The target is a BON domain-containing protein from an unclassified Mesorhizobium.

Target sequence: MIFSEKPHESVTALEIPQQFESYVAAALMRVQVLFPALKFQQCDNGVTIHGVAIAEEGNLRKALLHAVYREKIYAETLSMRRDLVSTVTAR

Starting nanobody, numbered sequentially along the chain: QVQLQESGGGLVQAGGSLRLSCAASGSIFEIIAMGWYRQAPGKQRELVAHSDDFGTIVYADSVKGRFTISRDNAKNTVYLQMNSLKPEDTAVYYCNALELSRYFVLREYWGQGTQVTVSS

In silico complex, binder last:
């Protein structure tokens, strides 16, 4: 006898190393625009994603990780630009 | 699991050129980005240049126009061509790689560093 009364929710988990954690919120905002029907939750060591079709899971995970990487790299260059501007204006 | 080996550092006079190389080896599934950071004595590690597998390239403003990053993805190797070197470029240069494992774990790897010294 099999009890299968409730549909199983599709949940995908993606581990994000701690050094990238501060870029996750911005990355999720960008990815949410691309995937408006999905639910993203940031957790202690990554992201959980609800409502994803199994066939699309790999592409979604890769897209999210690339978004995290890009946020980190651009933030690092933005910090260097701020330092350069401060030096020039301080004369 | 992934090992990064830098080469090409050394001593050079101001105005000179160096080419750094970094090869990734070991148990590699997919390297999605590779690049270079540097750390001068008493300073924090800073980004120099980074390249991803979608063709995005980023440079620190201080090296733009003088340094060129390139990748050979078949060899999992990244290069940094450094021209018009200045004493301010003196630092330990570290190779950095981001791997996406087959289990969708993002992993970051660092090389041991190679010294670049630019004399006046």
């Amino acid at each position: 006898m099999i009890f299968s009364e409730k549909p199983h929710e599709s949940v995908t988990a993606l581990e994000i190393p701690q050094q990238f954690e501060s870029y996750v919120a911005a990355a999720l905002m960008r990815v949410q625009v691309l995937f408006p029907a999905l639910k993203f939750q940031q957790c202690d060591n990554g992201v959980t994603i609800h409502g994803v079709a199994i066939a699309e899971e790999g592409n979604l995970r890769k897209a999210l990780l690339h978004a995290v990487y890009r946020e980190k790299i651009y933030a690092e260059t933005l910090s260097m630009r701020r330092d350069l501007v401060s030096t020039v204006t301080a004369r | 699991q992934v090992q990064l080996q830098e080469s090409g550092g050394g001593l050079v006079q101001a105005g000179g050129s160096l080419r750094l190389s970094c090869a990734a080896s070991g148990s590699i599934f997919e390297i999605i980005a590779m690049g270079w950071y540097r750390q001068a004595p008493g300073k924090q590690r800073e980004l120099v240049a980074h390249s991803d597998d979608f063709g995005t390239i980023v440079y620190a403003d201080s090296v733009k126009g003088r340094f060129t990053i390139s990748r050979d993805n078949a060899k999992n190797t990244v290069y940094l061509q450094m021209n018009s070197l200045k004493p301010e470029d003196t630092a330990v240069y570290y190779c950095n790689a981001l791997e996406l494992s087959r289990y969708f774990v993002l992993r970051e790897y660092w090389g041991q560093g190679t010294q670049v010294t630019v004399s006046s």

All structures and binding outcomes here are computed predictions, not measurements.

## Step 1: L98R

Q: The binder's L98, in CDR3, rests against Y69 on a target helix. After L98R, is the binder predicted to bind more or less avidly?

A: Less avidly, it seems, so the starting design remains the parent sequence, the one the next mutation is made on. The variant cannot be placed on the target with confidence. A charged arginine may be a poor fit for a spot that suits a hydrophobic side chain.

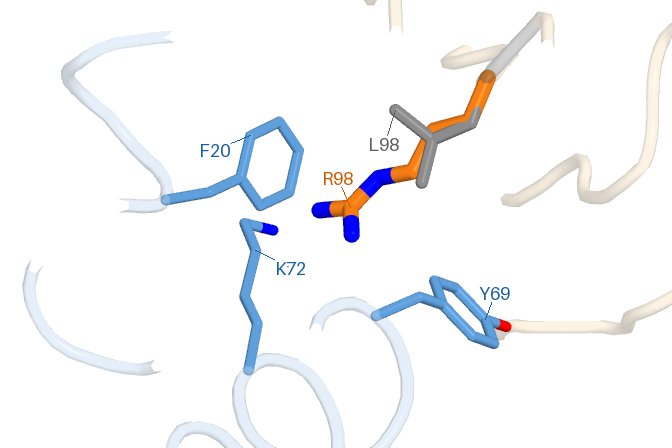
L98R laid onto the parent's pose near target F20, Y69 and K72, with the old side chain gray, the new one orange and target residues blue. Throughout, dashed lines are the polar contacts of just the one model drawn; the text follows the consensus of the predictions, so the two can differ.

## Step 2: F54Q

Q: F54, in the binder's CDR2, lies against target H66. What is the predicted binding consequence of F54Q?

A: Improvement. Q54 still touches H66, so the contacts alone do not explain the gain, though a polar amide may suit the histidine's surroundings better than a phenyl ring. F54Q joins the parent sequence.

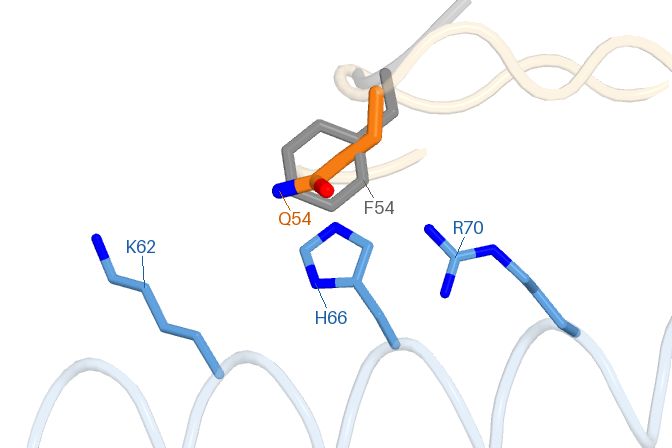
F54Q with target K62, H66 and R70.

## Step 3: L100I

Q: L100, in CDR3, sits against target K62 and L65. Is L100I good or bad for modelled binding?

A: Good, by a wide margin, and the mutation is carried forward. I100 touches the same residues, but its neighbours shift. Binder V105 meets target P17, binder E108 forms a hydrogen bond to target Q19, and binder L106 leaves target P17 and L65. Isoleucine branches closer to the backbone than leucine, which may settle the loop into a better-fitting shape.

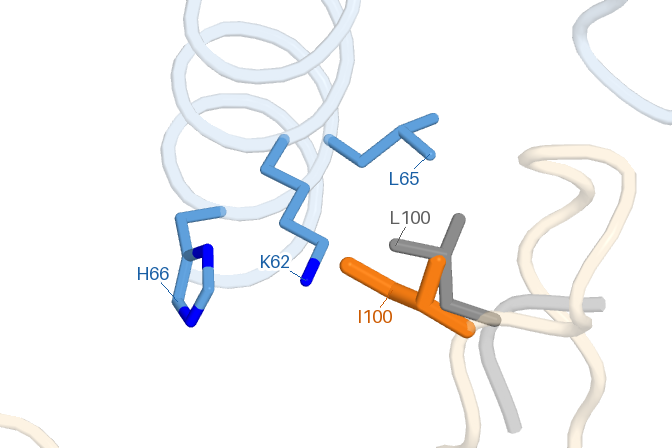
L100I with target K62, L65 and H66.

## Step 4: A33M

Q: The methyl group of A33, in CDR1, touches target Y69. How would you characterise the computed outcome of A33M?

A: Severely impaired binding, so A33 stays. M33 still touches Y69, but the CDR3 contact changes of the previous step are reversed. The longer side chain probably lacks room and nudges the binder out of its better arrangement.

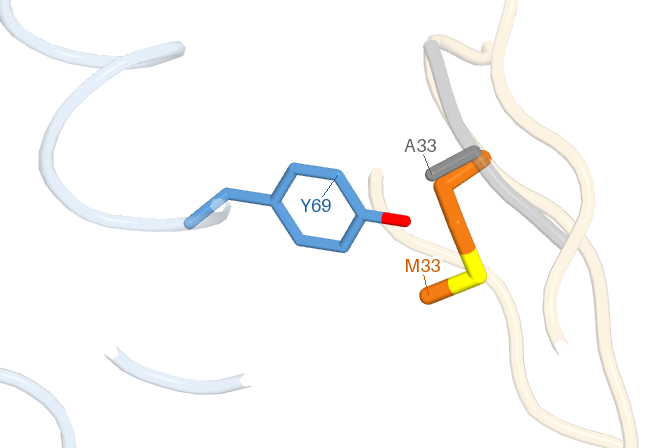
A33M beside target Y69.

## Step 5: I32L

Q: I32, also in CDR1, leans on target H66. After I32L, should we expect the binder to hold on more or less avidly?

A: Apparently neither; predicted binding looks about the same, and the parent sequence keeps I32. L32 reaches target L65 and Y69 as well as H66. Binder V105 picks up target E15, while binder I100 loses target K62. Either hydrophobic isomer seems to serve, and a wider reach brings no clear benefit.

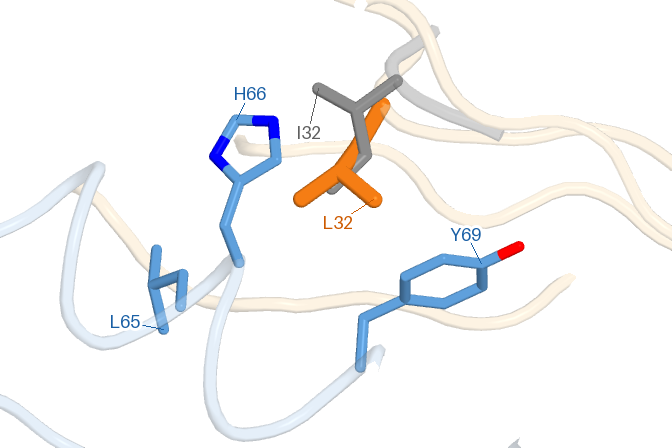
I32L with target L65, H66 and Y69.

## Step 6: I100W

Q: Back in CDR3, I100 contacts target K62 and L65. What verdict describes the modelled effect of I100W on binding?

A: Decline. The drop is large, and I100 is retained. W100 spreads across target G58, R61, K62 and L65, but binder F104 loses G58 and K62. Binder V105 trades target P17 for E15, and binder L106 returns to target P17 and L65. The bulky indole appears to take over surface that F104 was using, disturbing the rest of the loop.

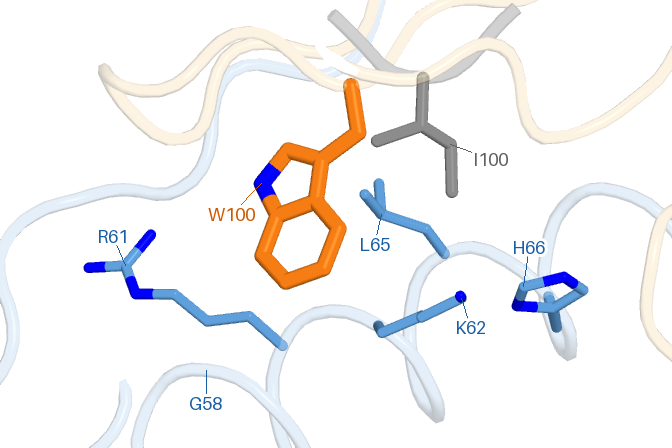
I100W with target G58, R61, K62, L65 and H66.

## Step 7: F104K

Q: The ring of F104, in CDR3, covers target G58, R61 and K62. Good or bad for predicted binding: F104K?

A: Bad, and the mutation is dropped. K104 keeps only the contact with R61. Glycine leaves an open patch on a helix that a flat ring can cover, and lysine probably cannot do the same. Its positive charge may also be unwelcome beside R61 and K62.

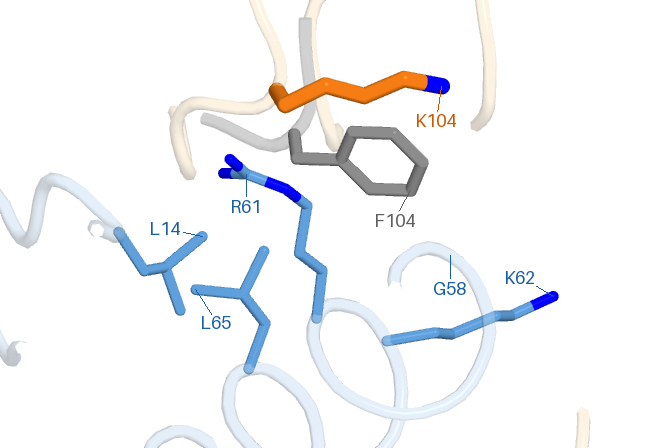
F104K with target L14, G58, R61, K62 and L65.

## Step 8: L98F

Q: In the current parent sequence, CDR3's L98 touches target F20 and Y69. What binding outcome is computed for L98F?

A: Improved binding, so L98F enters the parent sequence. F98 keeps those contacts and adds target K72, although the binder's framework residue Y37 loses its hydrogen bond to that lysine. A phenyl ring plausibly fills the space among the target's aromatic rings and the lysine's hydrocarbon stem more fully, without the charge that arginine brings.

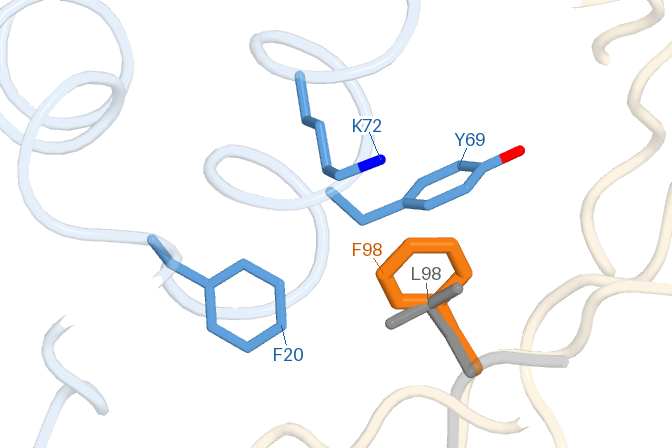
L98F with target F20, Y69 and K72.

## Step 9: I32S

Q: I32, in CDR1, still rests on target H66. With I32S, does the modelled binder bind more or less avidly?

A: Less avidly, it seems, and I32 remains. S32 makes no lasting contact with the target, and binder I100 loses target K62. Since leucine is tolerated here, the position probably needs hydrophobic bulk that a small, polar serine cannot supply.

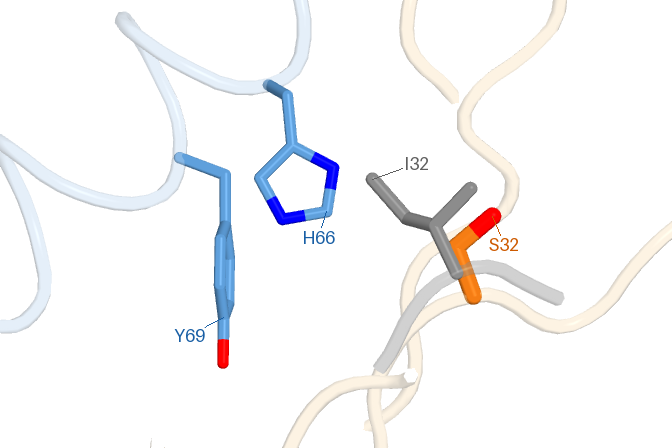
I32S with target H66 and Y69.

## Step 10: S51G

Q: S51, in CDR2, only grazes target Y69. What effect is S51G expected to have on binding?

A: None. The variant fares about as well as the parent sequence, which keeps S51. G51 is just as marginal to Y69, suggesting that the serine side chain adds little to the interface.

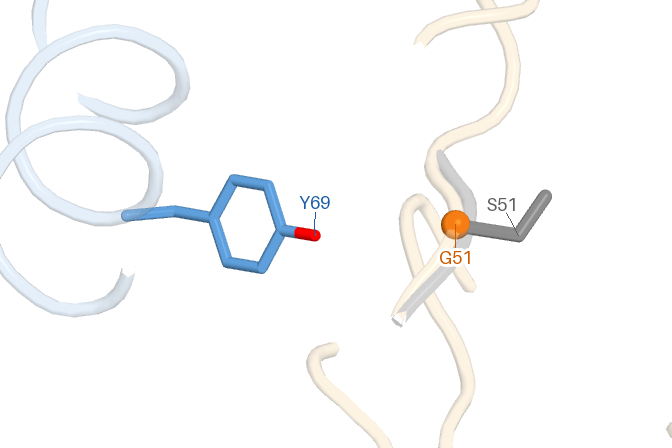
S51G near target Y69.

## Step 11: A33H

Q: CDR1's A33 sits against the ring of target Y69. Do the predictions make A33H good or bad for binding?

A: Very bad, and alanine is kept. No reliable bound structure emerges, so there are no new contacts to interpret. Methionine and histidine differ in chemistry yet both fare poorly, which points to size as the likely problem.

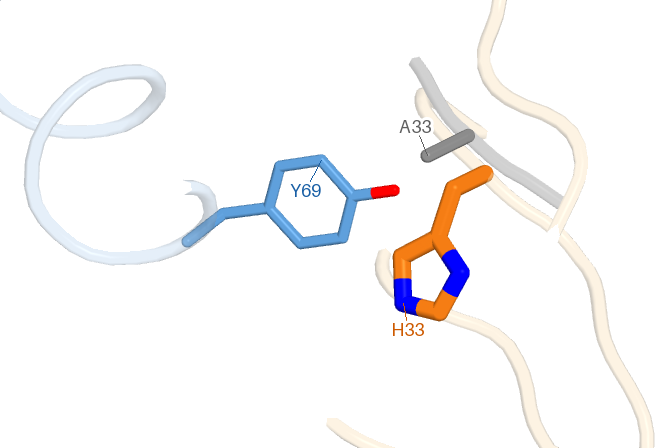
A33H beside target Y69.

## Step 12: E30R

Q: E30, in CDR1, forms a salt bridge with target K62. How would you characterise predicted binding after E30R?

A: Essentially unchanged, and the parent sequence keeps E30. R30 replaces the salt bridge with a positive charge near the positive K62, at no evident cost. Perhaps water screens these flexible side chains enough that their charges matter little.

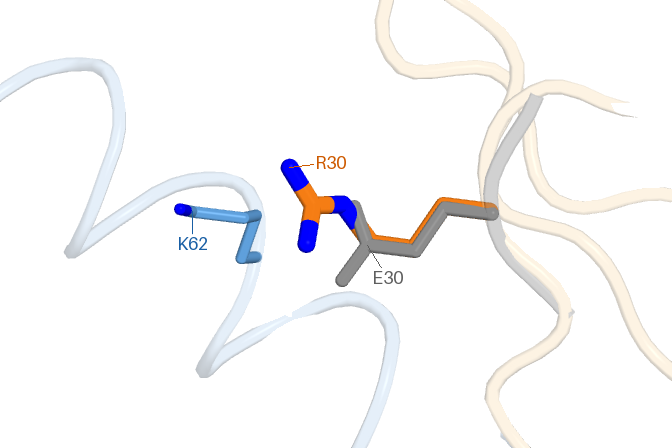
E30R near target K62.

## Step 13: F104Y

Q: F104, in CDR3, lies across target G58, R61 and K62. After F104Y, is binding computed to be more or less avid?

A: Apparently neither, so F104 stays. Y104 covers the same residues. The aromatic ring seems to do the work, and the added hydroxyl is simply tolerated.

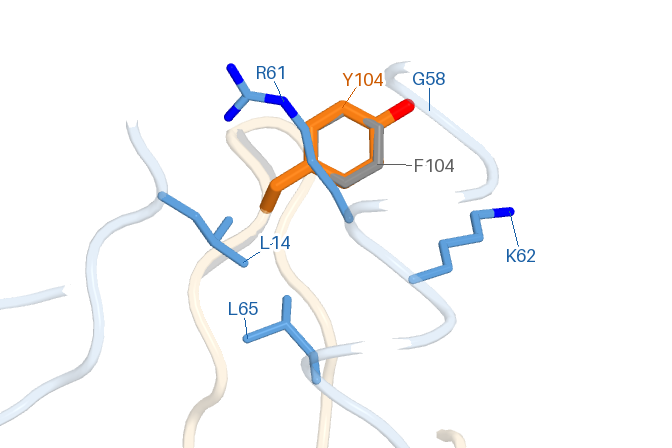
F104Y with target L14, G58, R61, K62 and L65.

## Step 14: E108Q

Q: E108, in CDR3, makes a hydrogen bond to target Q19 and a salt bridge with target K72. What verdict sums up the predicted effect of E108Q?

A: None. Q108 forms hydrogen bonds to both Q19 and K72 and also touches target F20. A neutral amide apparently stands in well enough for the charged group, but with no clear gain, E108 is retained.

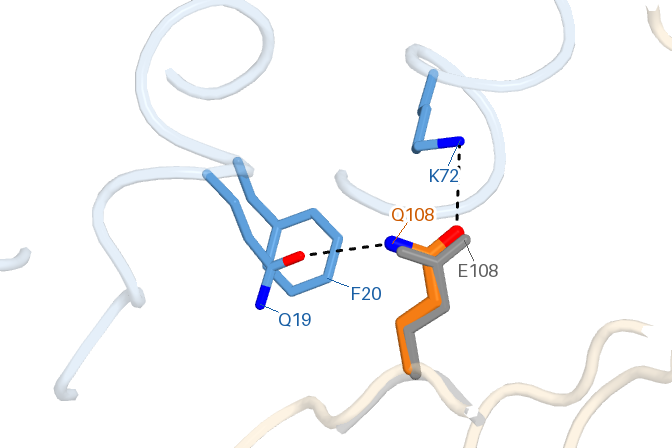
E108Q with target Q19, F20 and K72.

## Step 15: F104L

Q: CDR3's F104 spans G58, R61 and K62 on the target helix. Good or bad for modelled binding: F104L?

A: Bad, and the parent sequence stands. L104 touches only R61, while binder Y37 regains its hydrogen bond to target K72. Uncharged leucine loses the same contacts as lisine does, so the missing ring is the likelier common cause. Hydrophobicity alone does not seem sufficient.

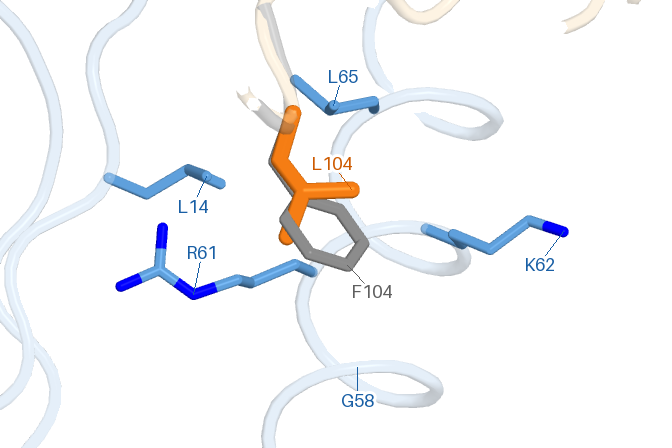
F104L with target L14, G58, R61, K62 and L65.

## Step 16: E30D

Q: CDR1's E30 pairs its negative charge with target K62. What is the computed binding outcome of E30D?

A: Roughly unchanged binding, so E30 stays. The shorter D30 hardly reaches K62, and binder Y37 recovers its hydrogen bond to target K72. Together with E30R, this suggests that the salt bridge is dispensable.

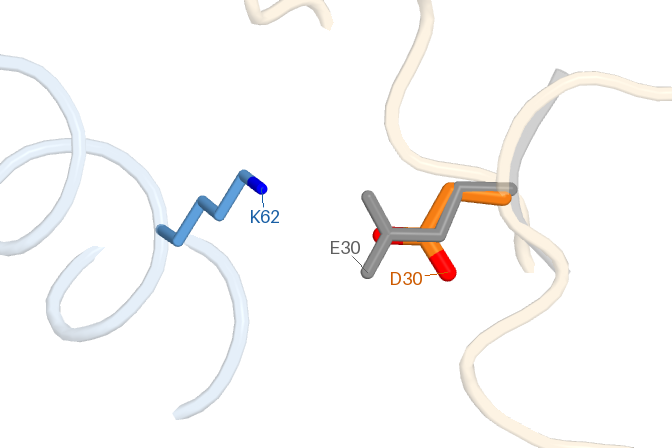
E30D near target K62.

## What this target wants from a binder

The best design carries F54Q, L98F and L100I: QVQLQESGGGLVQAGGSLRLSCAASGSIFEIIAMGWYRQAPGKQRELVAHSDDQGTIVYADSVKGRFTISRDNAKNTVYLQMNSLKPEDTAVYYCNAFEISRYFVLREYWGQGTQVTVSS

It is predicted to bind far better than the starting nanobody, and its interface is modelled with confidence.

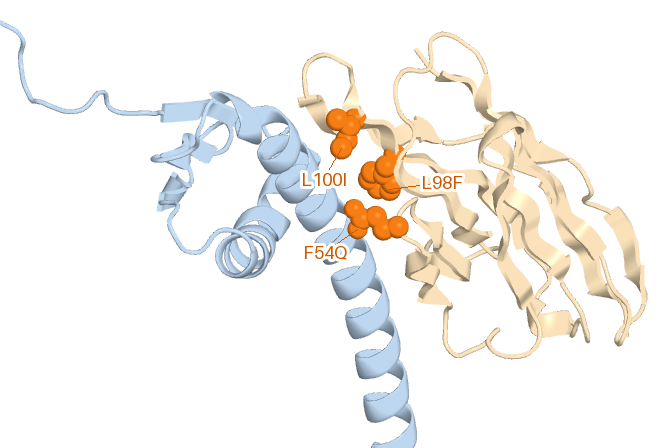
The final complex, with the target pale blue, the binder pale orange and the side chains changed by F54Q, L98F and L100I as orange spheres.

The predictions favor a CDR3 shaped closely to this mostly helical site. That means phenylalanine at binder position 98 against target F20, Y69 and K72, isoleucine at 100 against target K62 and L65, and phenylalanine or tyrosine at 104 over target G58, R61 and K62. In the other loops, they favor a small alanine at 33 against target Y69, and around target H66, isoleucine or leucine at 32 and glutamine over phenylalanine at 54.

Binder Y37, H50 and D53 also form modelled hydrogen bonds to target E76, Y69 and H66, respectively, and binder D61 forms a salt bridge with target R81, though no step tests their importance. The negative charges at binder positions 30 and 108 appear optional, as does the side chain at 51.

The changes to avoid in the binder, according to the predictions, are added bulk at 33, tryptophan at 100, arginine at 98, serine at 32 and loss of the aromatic ring at 104.